The target is the flagellar basal body rod protein FlgB, from Burkholderiales: MQMIDPTTLALVGRALDVATLRQAVHAQNIANANVEGYLPSSVRFEEHLGHVRAALSDRQPVQPRDLEVLQPSVVAAALGSKVELDMEVSALARNSMHYQALVKVLDREMSLMSLAVSDGKR

The starting design is a minibinder of 81 residues: SIKEIIEEFNNLHEAFVKAVSSGDIDGLEETIEIAEEILEEIEEVMEETDDEEILEIFEILYSAVEGLLKSDKAILEAMQQ

Modelled complex:
Amino acid sequence: MQMIDPTTLALVGRALDVATLRQAVHAQNIANANVEGYLPSSVRFEEHLGHVRAALSDRQPVQPRDLEVLQPSVVAAALGSKVELDMEVSALARNSMHYQALVKVLDREMSLMSLAVSDGKR
Amino acid sequence: SIKEIIEEFNNLHEAFVKAVSSGDIDGLEETIEIAEEILEEIEEVMEETDDEEILEIFEILYSAVEGLLKSDKAILEAMQQ
């Protein structure tokens, strides 16, 4: 019996990697908020993540092509832009919520696996 | 257990965001220590199993905590400049 859907695990891992990249970018913006001329960056991924999260919420099978669209890129803001610290901290907080939602999927997968194994041993 | 590690992970994230938002240097130092402890716990669990699916799950969690640790240190360093 298959304990974990390999496509779901790969998707969650990719989504967590993107969340980690977003966290790093916002952390770097925050760290450089007082540096003259620093242009903040952002991750172009939220459009793709929304599509994937909708599929996961509907409990529909994740297609292999959904994994391929999880290709984040880092883009700098337009010249003249500056770090807006409250916006960066807010983005960090929203990103933390994505982490929590994604690790709940991992918890659920592990609980299902643990239940199947533990019944025979205890 | 993964439930305990996930709870610690969520608490770490909440503490990290709070420390960043308030500029709390001591809070950032504390979350660095917590992140390092969580990494050790994950390593211990990974050493106790050879199940490929369980290892993959913990590798994913490890990468996420490691990323937070790096971000934590970067912000702490900037605040101390």

The site is mostly helical. The target offers a hydrophobic patch around L9, L16, L106 and M110, a middle region with Q23, Y99, Q100 and V103, and a far end around A27, I30 and L92. The binder meets it with helices 1 and 3. Every structure we will see is computed, and so is every effect on binding; nothing is measured. Each trial mutates the best design so far, which we call the reference.

## Trial 1: I6G and H13T

We begin in helix 1 with I6G and H13T, which together are predicted to diminish binding sharply. In the reference, I6 rests against the target's V103 and D107, and H13 against its Y99. The variant cannot be placed reliably, so its contacts are unknown. Shorter side chains may give up that packing, and glycine tends to destabilize helices.

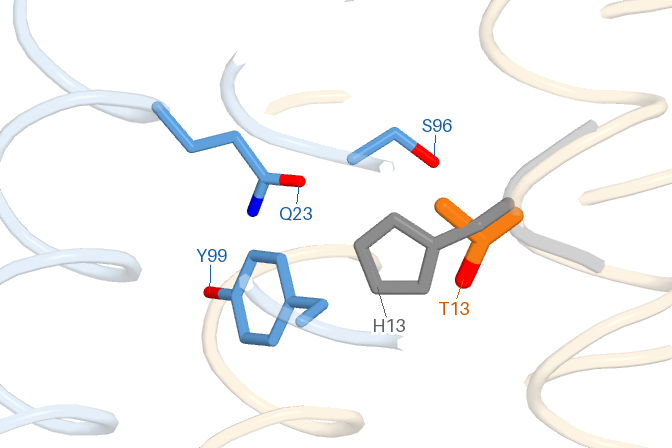
H13T, with the variant laid onto the earlier pose near Q23, S96 and Y99; in close-ups, old side chains are gray, new ones orange and target residues blue. Dashes in these pictures mark polar contacts in a single prediction; the text goes by what most predictions agree on, which may be fewer bonds.

## Trial 2: I2V and L68M

With I2V in helix 1 and L68M in helix 3, predicted affinity is lower. Valine still reaches the target's M110, but methionine only grazes its Q23, where leucine sat snugly. That looser fit is a possible cause, though the valine could contribute too.

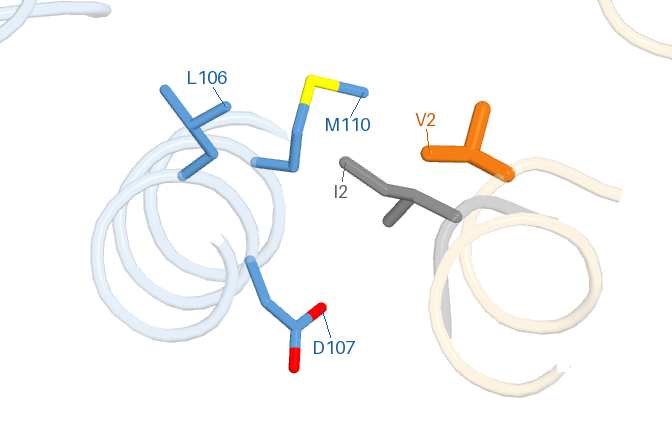
I2V beside the target's L106, D107 and M110.

## Trial 3: F9K

On its own, F9K in helix 1 is predicted to be deleterious. Phenylalanine covers the target's Y99 and V103. Lysine keeps Y99, even hydrogen-bonding to it, but leaves V103, and the binder's K3 loses its salt bridge to the target's D107. A flexible, charged chain seems a poor substitute for a broad nonpolar ring here.

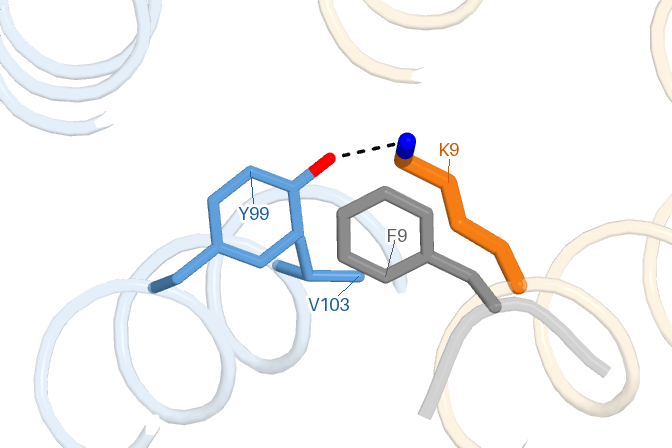
F9K with the target's Y99 and V103.

## Trial 4: V20S and I57L

Pairing V20S in helix 1 with I57L in helix 3 is predicted to diminish binding. Valine lies against the target's I30 and L92, whereas serine merely brushes V89. Leucine retains the target's L9 and L106 but drops I4 and M110. The binder also shifts, plausibly because hydrophobic support weakens at both ends.

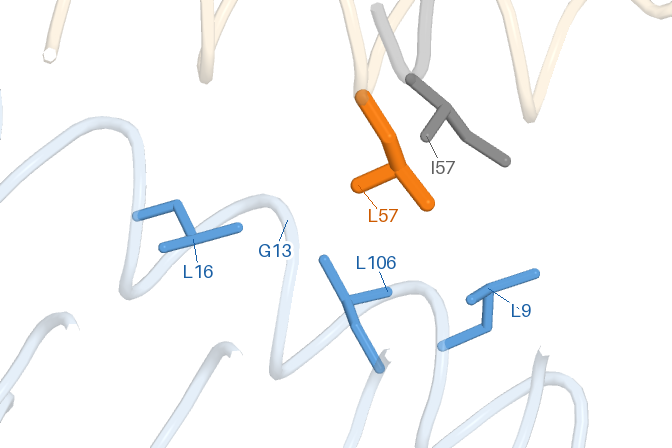
I57L near the target's L9, G13, L16 and L106, with the old binder laid onto the new pose.

## Trial 5: E14Q and I57V

Next come E14Q in helix 1 and I57V in helix 3, a combination predicted to be neutral. Glutamine hydrogen-bonds to the target's Q100, which glutamate hardly reached. Valine holds the target's L9 and M110 but loses I4 and L106. Gain and loss may cancel, and we keep the reference.

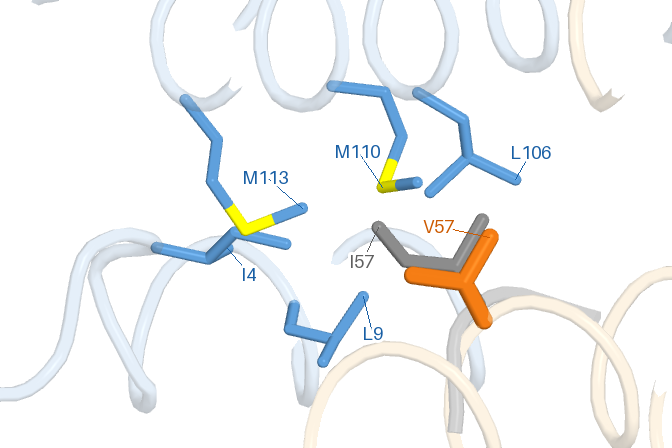
I57V among the target's I4, L9, L106, M110 and M113.

## Trial 6: K3H

K3H, near the start of helix 1, is predicted to boost binding. Lysine forms a salt bridge with the target's D107 and a hydrogen bond to S111. Histidine gives these up, and instead hydrogen-bonds to D107 while lying against it. A compact ring may fit better than a long, mobile chain. This variant becomes the reference.

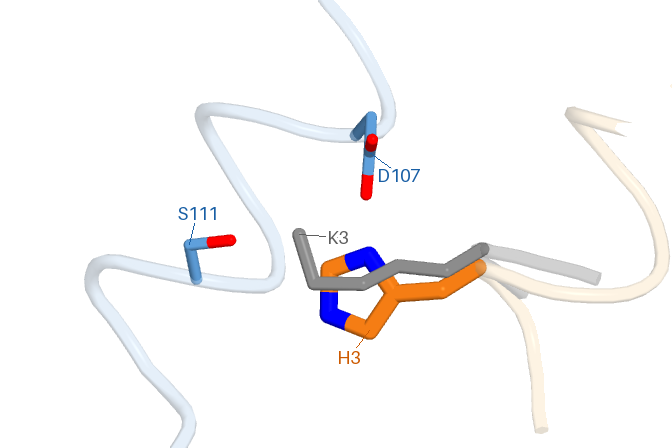
K3H beside the target's D107 and S111.

## Trial 7: E14L and A64W

When E14L in helix 1 joins A64W in helix 3, predicted affinity is much lower. Leucine only skims the target's S96 and Q100. Alanine sits against the target's Y99, while tryptophan reaches L16, T20 and L106 and hydrogen-bonds to T20. However, the binder's F16, E56 and I57 each lose a partner, suggesting that the large ring disturbs the surrounding fit.

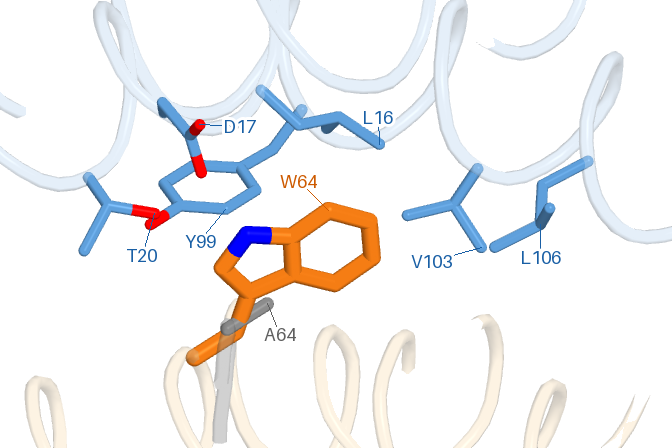
A64W among the target's L16, T20, Y99 and L106.

## Trial 8: A64Q

A64Q alone, in helix 3, is predicted to be strongly deleterious. Alanine's contact with the target's Y99 gives way to a complex too uncertain to interpret. Taken with the tryptophan result, this suggests that position 64 has little room, whether the newcomer is polar or aromatic.

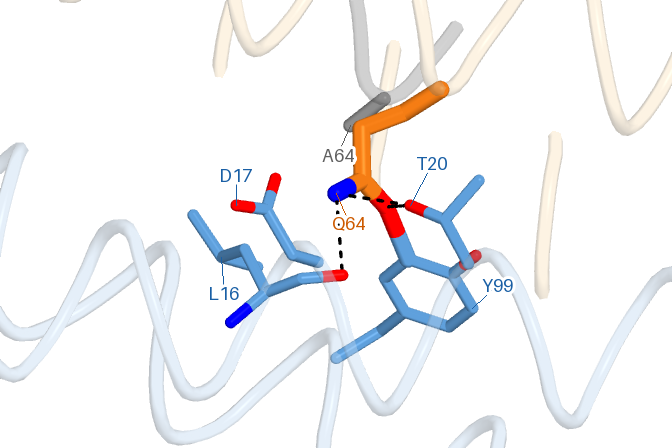
A64Q with the target's L16, D17, T20 and Y99.

## Trial 9: D51S and S71N

D51S in a loop and S71N in helix 3 are together predicted to be beneficial. Neither residue at position 51 makes lasting contact with the target. At 71, serine simply touches the target's Q23, whereas asparagine hydrogen-bonds to Q23 and the T20 backbone and rests against A24. Its amide looks well suited to this polar spot, though the loop mutation may also matter. We carry both forward.

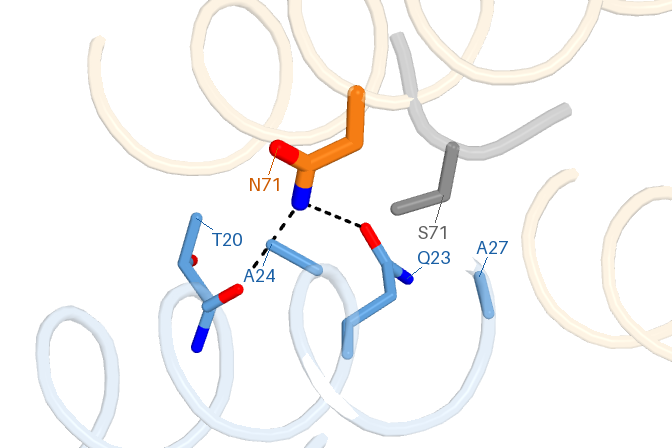
S71N beside the target's T20, Q23, A24 and A27.

## Trial 10: I6L and F16W

Back in helix 1, I6L with F16W gives lower predicted affinity. Leucine adds the target's M110 to V103 and D107, and tryptophan adds L92 to Q23 and A27. Meanwhile the binder's N10, V17 and I60 lose their hold on the target's Q100, A93 and L106, respectively. With gains and losses so mixed, the contacts offer no clear explanation.

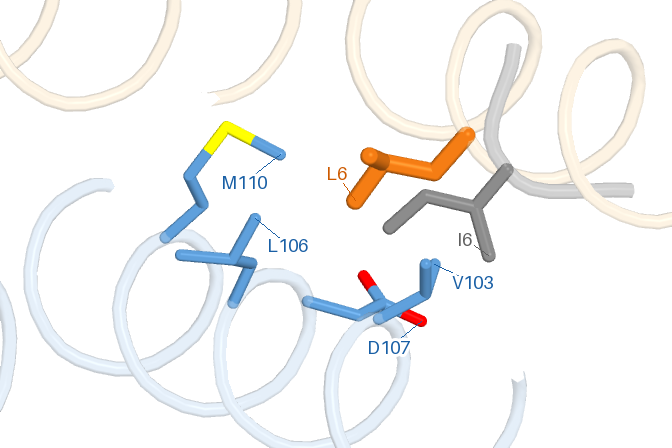
I6L with the target's V103, L106, D107 and M110.

## Trial 11: H13Q and N71S

H13Q in helix 1, combined with the reversal N71S in helix 3, leaves predicted affinity about unchanged. Glutamine keeps histidine's contact with the target's Y99 and adds a hydrogen bond to S96. Serine loses asparagine's bonds to T20 and Q23. One mutation may compensate for the other, or both may matter little. The reference stays.

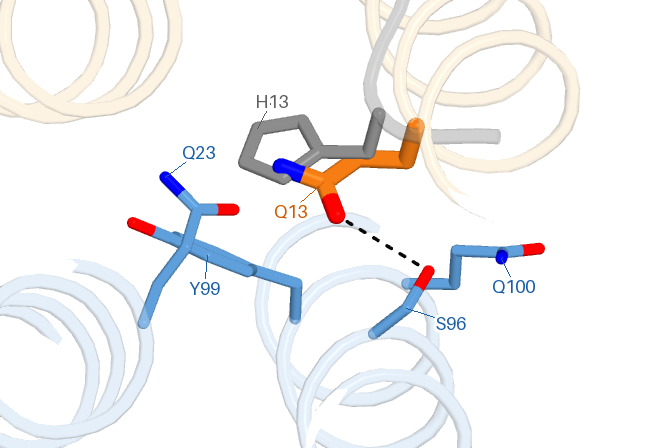
H13Q near the target's Q23, S96, Y99 and Q100.

## Trial 12: H13Y and I75W

H13Y in helix 1 and I75W in helix 3 are predicted to diminish binding greatly. Tyrosine keeps the target's Y99, reaches S96, and hydrogen-bonds to Q23 and N95. Tryptophan trades the target's Q28 for I30 and bonds to the A27 backbone. Yet the binder's L61 comes away from the target's V103 and L106, so the added bulk may prop the interface open.

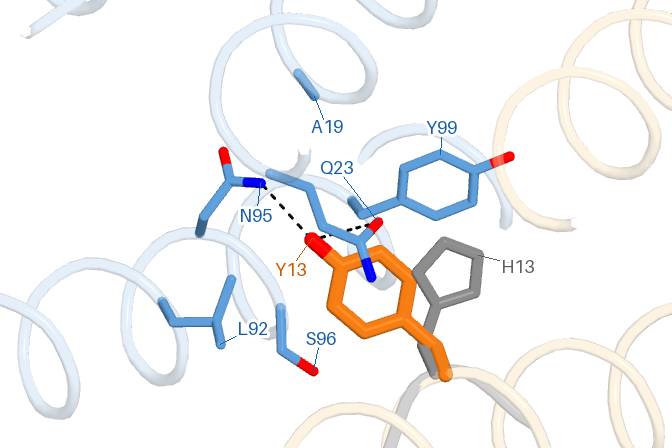
H13Y among the target's Q23, N95, S96 and Y99.

## Trial 13: F9K and E53L

F9K returns in helix 1, now with E53L in helix 3, and predicted affinity is far lower. Leucine keeps glutamate's contact with the target's M113 and adds I4. This time lysine retains the target's V103 but loses Y99. Again it covers only part of what phenylalanine did, although we cannot isolate leucine's share of the loss.

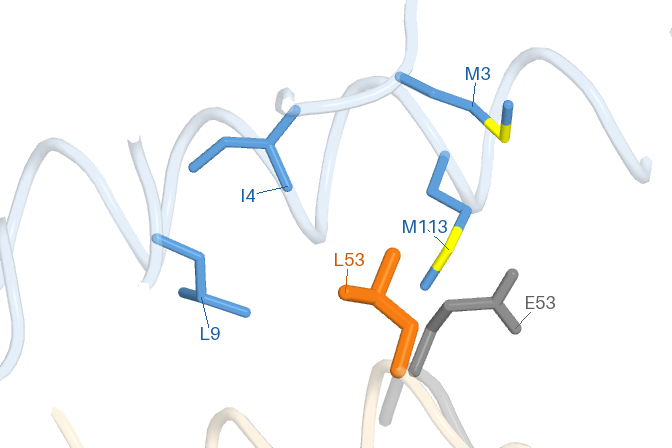
E53L near the target's M3, I4, L9 and M113.

## Trial 14: N71Y and I75N

N71Y and I75N, a turn apart in helix 3, are predicted to be highly deleterious. In the reference, N71 bonds to the target's T20 and Q23, and I75 lies against its A27 and Q28. No trustworthy arrangement emerges for the variant. Tyrosine may crowd the surface, while asparagine may be too polar to replace isoleucine.

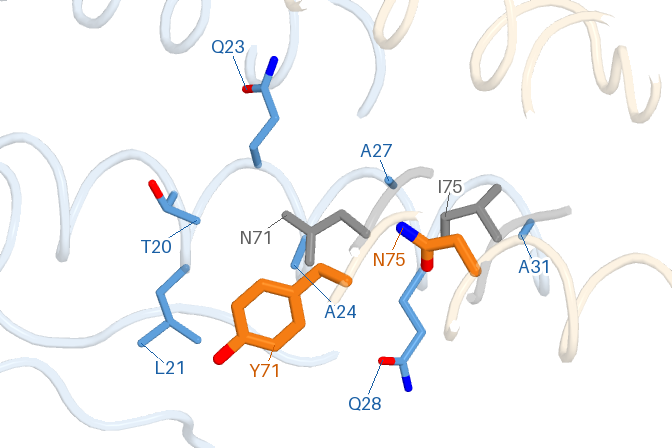
N71Y and I75N with the target's T20, Q23, A24, A27 and Q28.

## Trial 15: F9R

The single mutation F9R, in helix 1, is predicted to diminish binding. Where phenylalanine spans the target's Y99 and V103, arginine makes only a glancing contact with V103. As with lysine, a long cationic chain apparently cannot replace the ring.

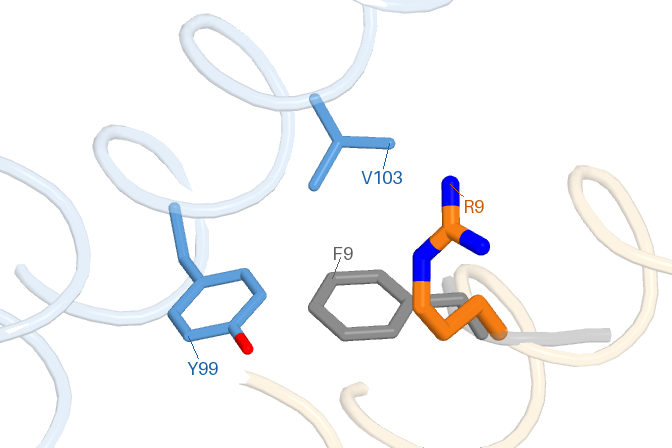
F9R beside the target's Y99 and V103.

## Trial 16: I6M and I60M

With I6M in helix 1 and I60M in helix 3, predicted affinity is higher. M6 keeps the target's V103 and D107 and extends to M110. M60 keeps the target's L9 and exchanges L106 for G13 and L16, while the binder's I57 picks up L106. Flexible methionines probably mold well to this patch, though leucine at 6 also reached M110, and neither mutation is tested alone. Both enter the reference.

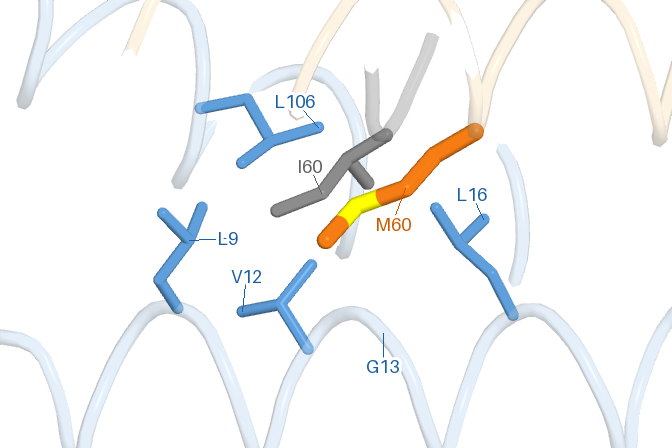
I60M among the target's L9, G13, L16 and L106.

## Trial 17: H3N and V17H

H3N and V17H, both in helix 1, are predicted to be strongly deleterious. Asparagine loses histidine's hydrogen bond to the target's D107, and the neighboring binder residue M6 lets go of D107 too. H17 touches the target's L92 and A93, as valine did, but brings a polar ring to a nonpolar surface. Either change could be responsible.

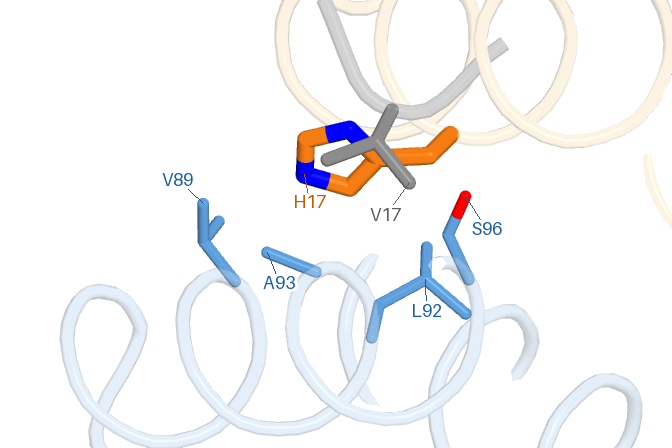
V17H near the target's V89, L92, A93 and S96.

## What this target wants

The best design overall comes from trial 16 and carries K3H, I6M, D51S, I60M and S71N: SIHEIMEEFNNLHEAFVKAVSSGDIDGLEETIEIAEEILEEIEEVMEETDSEEILEIFEMLYSAVEGLLKNDKAILEAMQQ

Its modelled interface is confident, and its predicted affinity is much higher than that of the starting design.

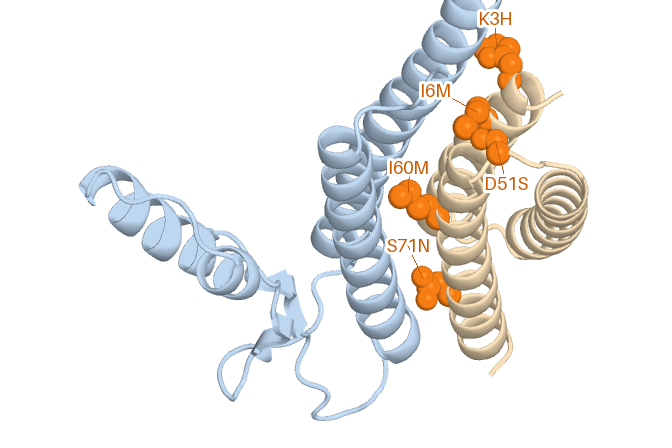
The final complex, with the target pale blue, the binder pale orange and side chains that differ from the start as orange spheres.

The predictions favor a hydrophobic core contact: the binder's M6, I57 and M60 covering the target's L9, L16, V103, L106 and M110, with phenylalanine at binder position 9 over Y99 and V103. At the far end, they favor the moderate aliphatic chains of the binder's V17, V20 and I75 against the target's A27, I30, L92 and A93. Compact polar groups complete the fit, with histidine at binder position 3 for the target's D107 and, less certainly, asparagine at 71 for its Q23.

They favor keeping alanine at binder position 64 and avoiding lysine or arginine at 9. More tentatively, since these mutations came in pairs, they disfavor glycine at 6, polar residues at 17, 20 and 75, and larger aromatics at 13, 16, 71 and 75. On this target, extra contacts at one position are not enough to raise predicted affinity; the surrounding fit appears to matter as well.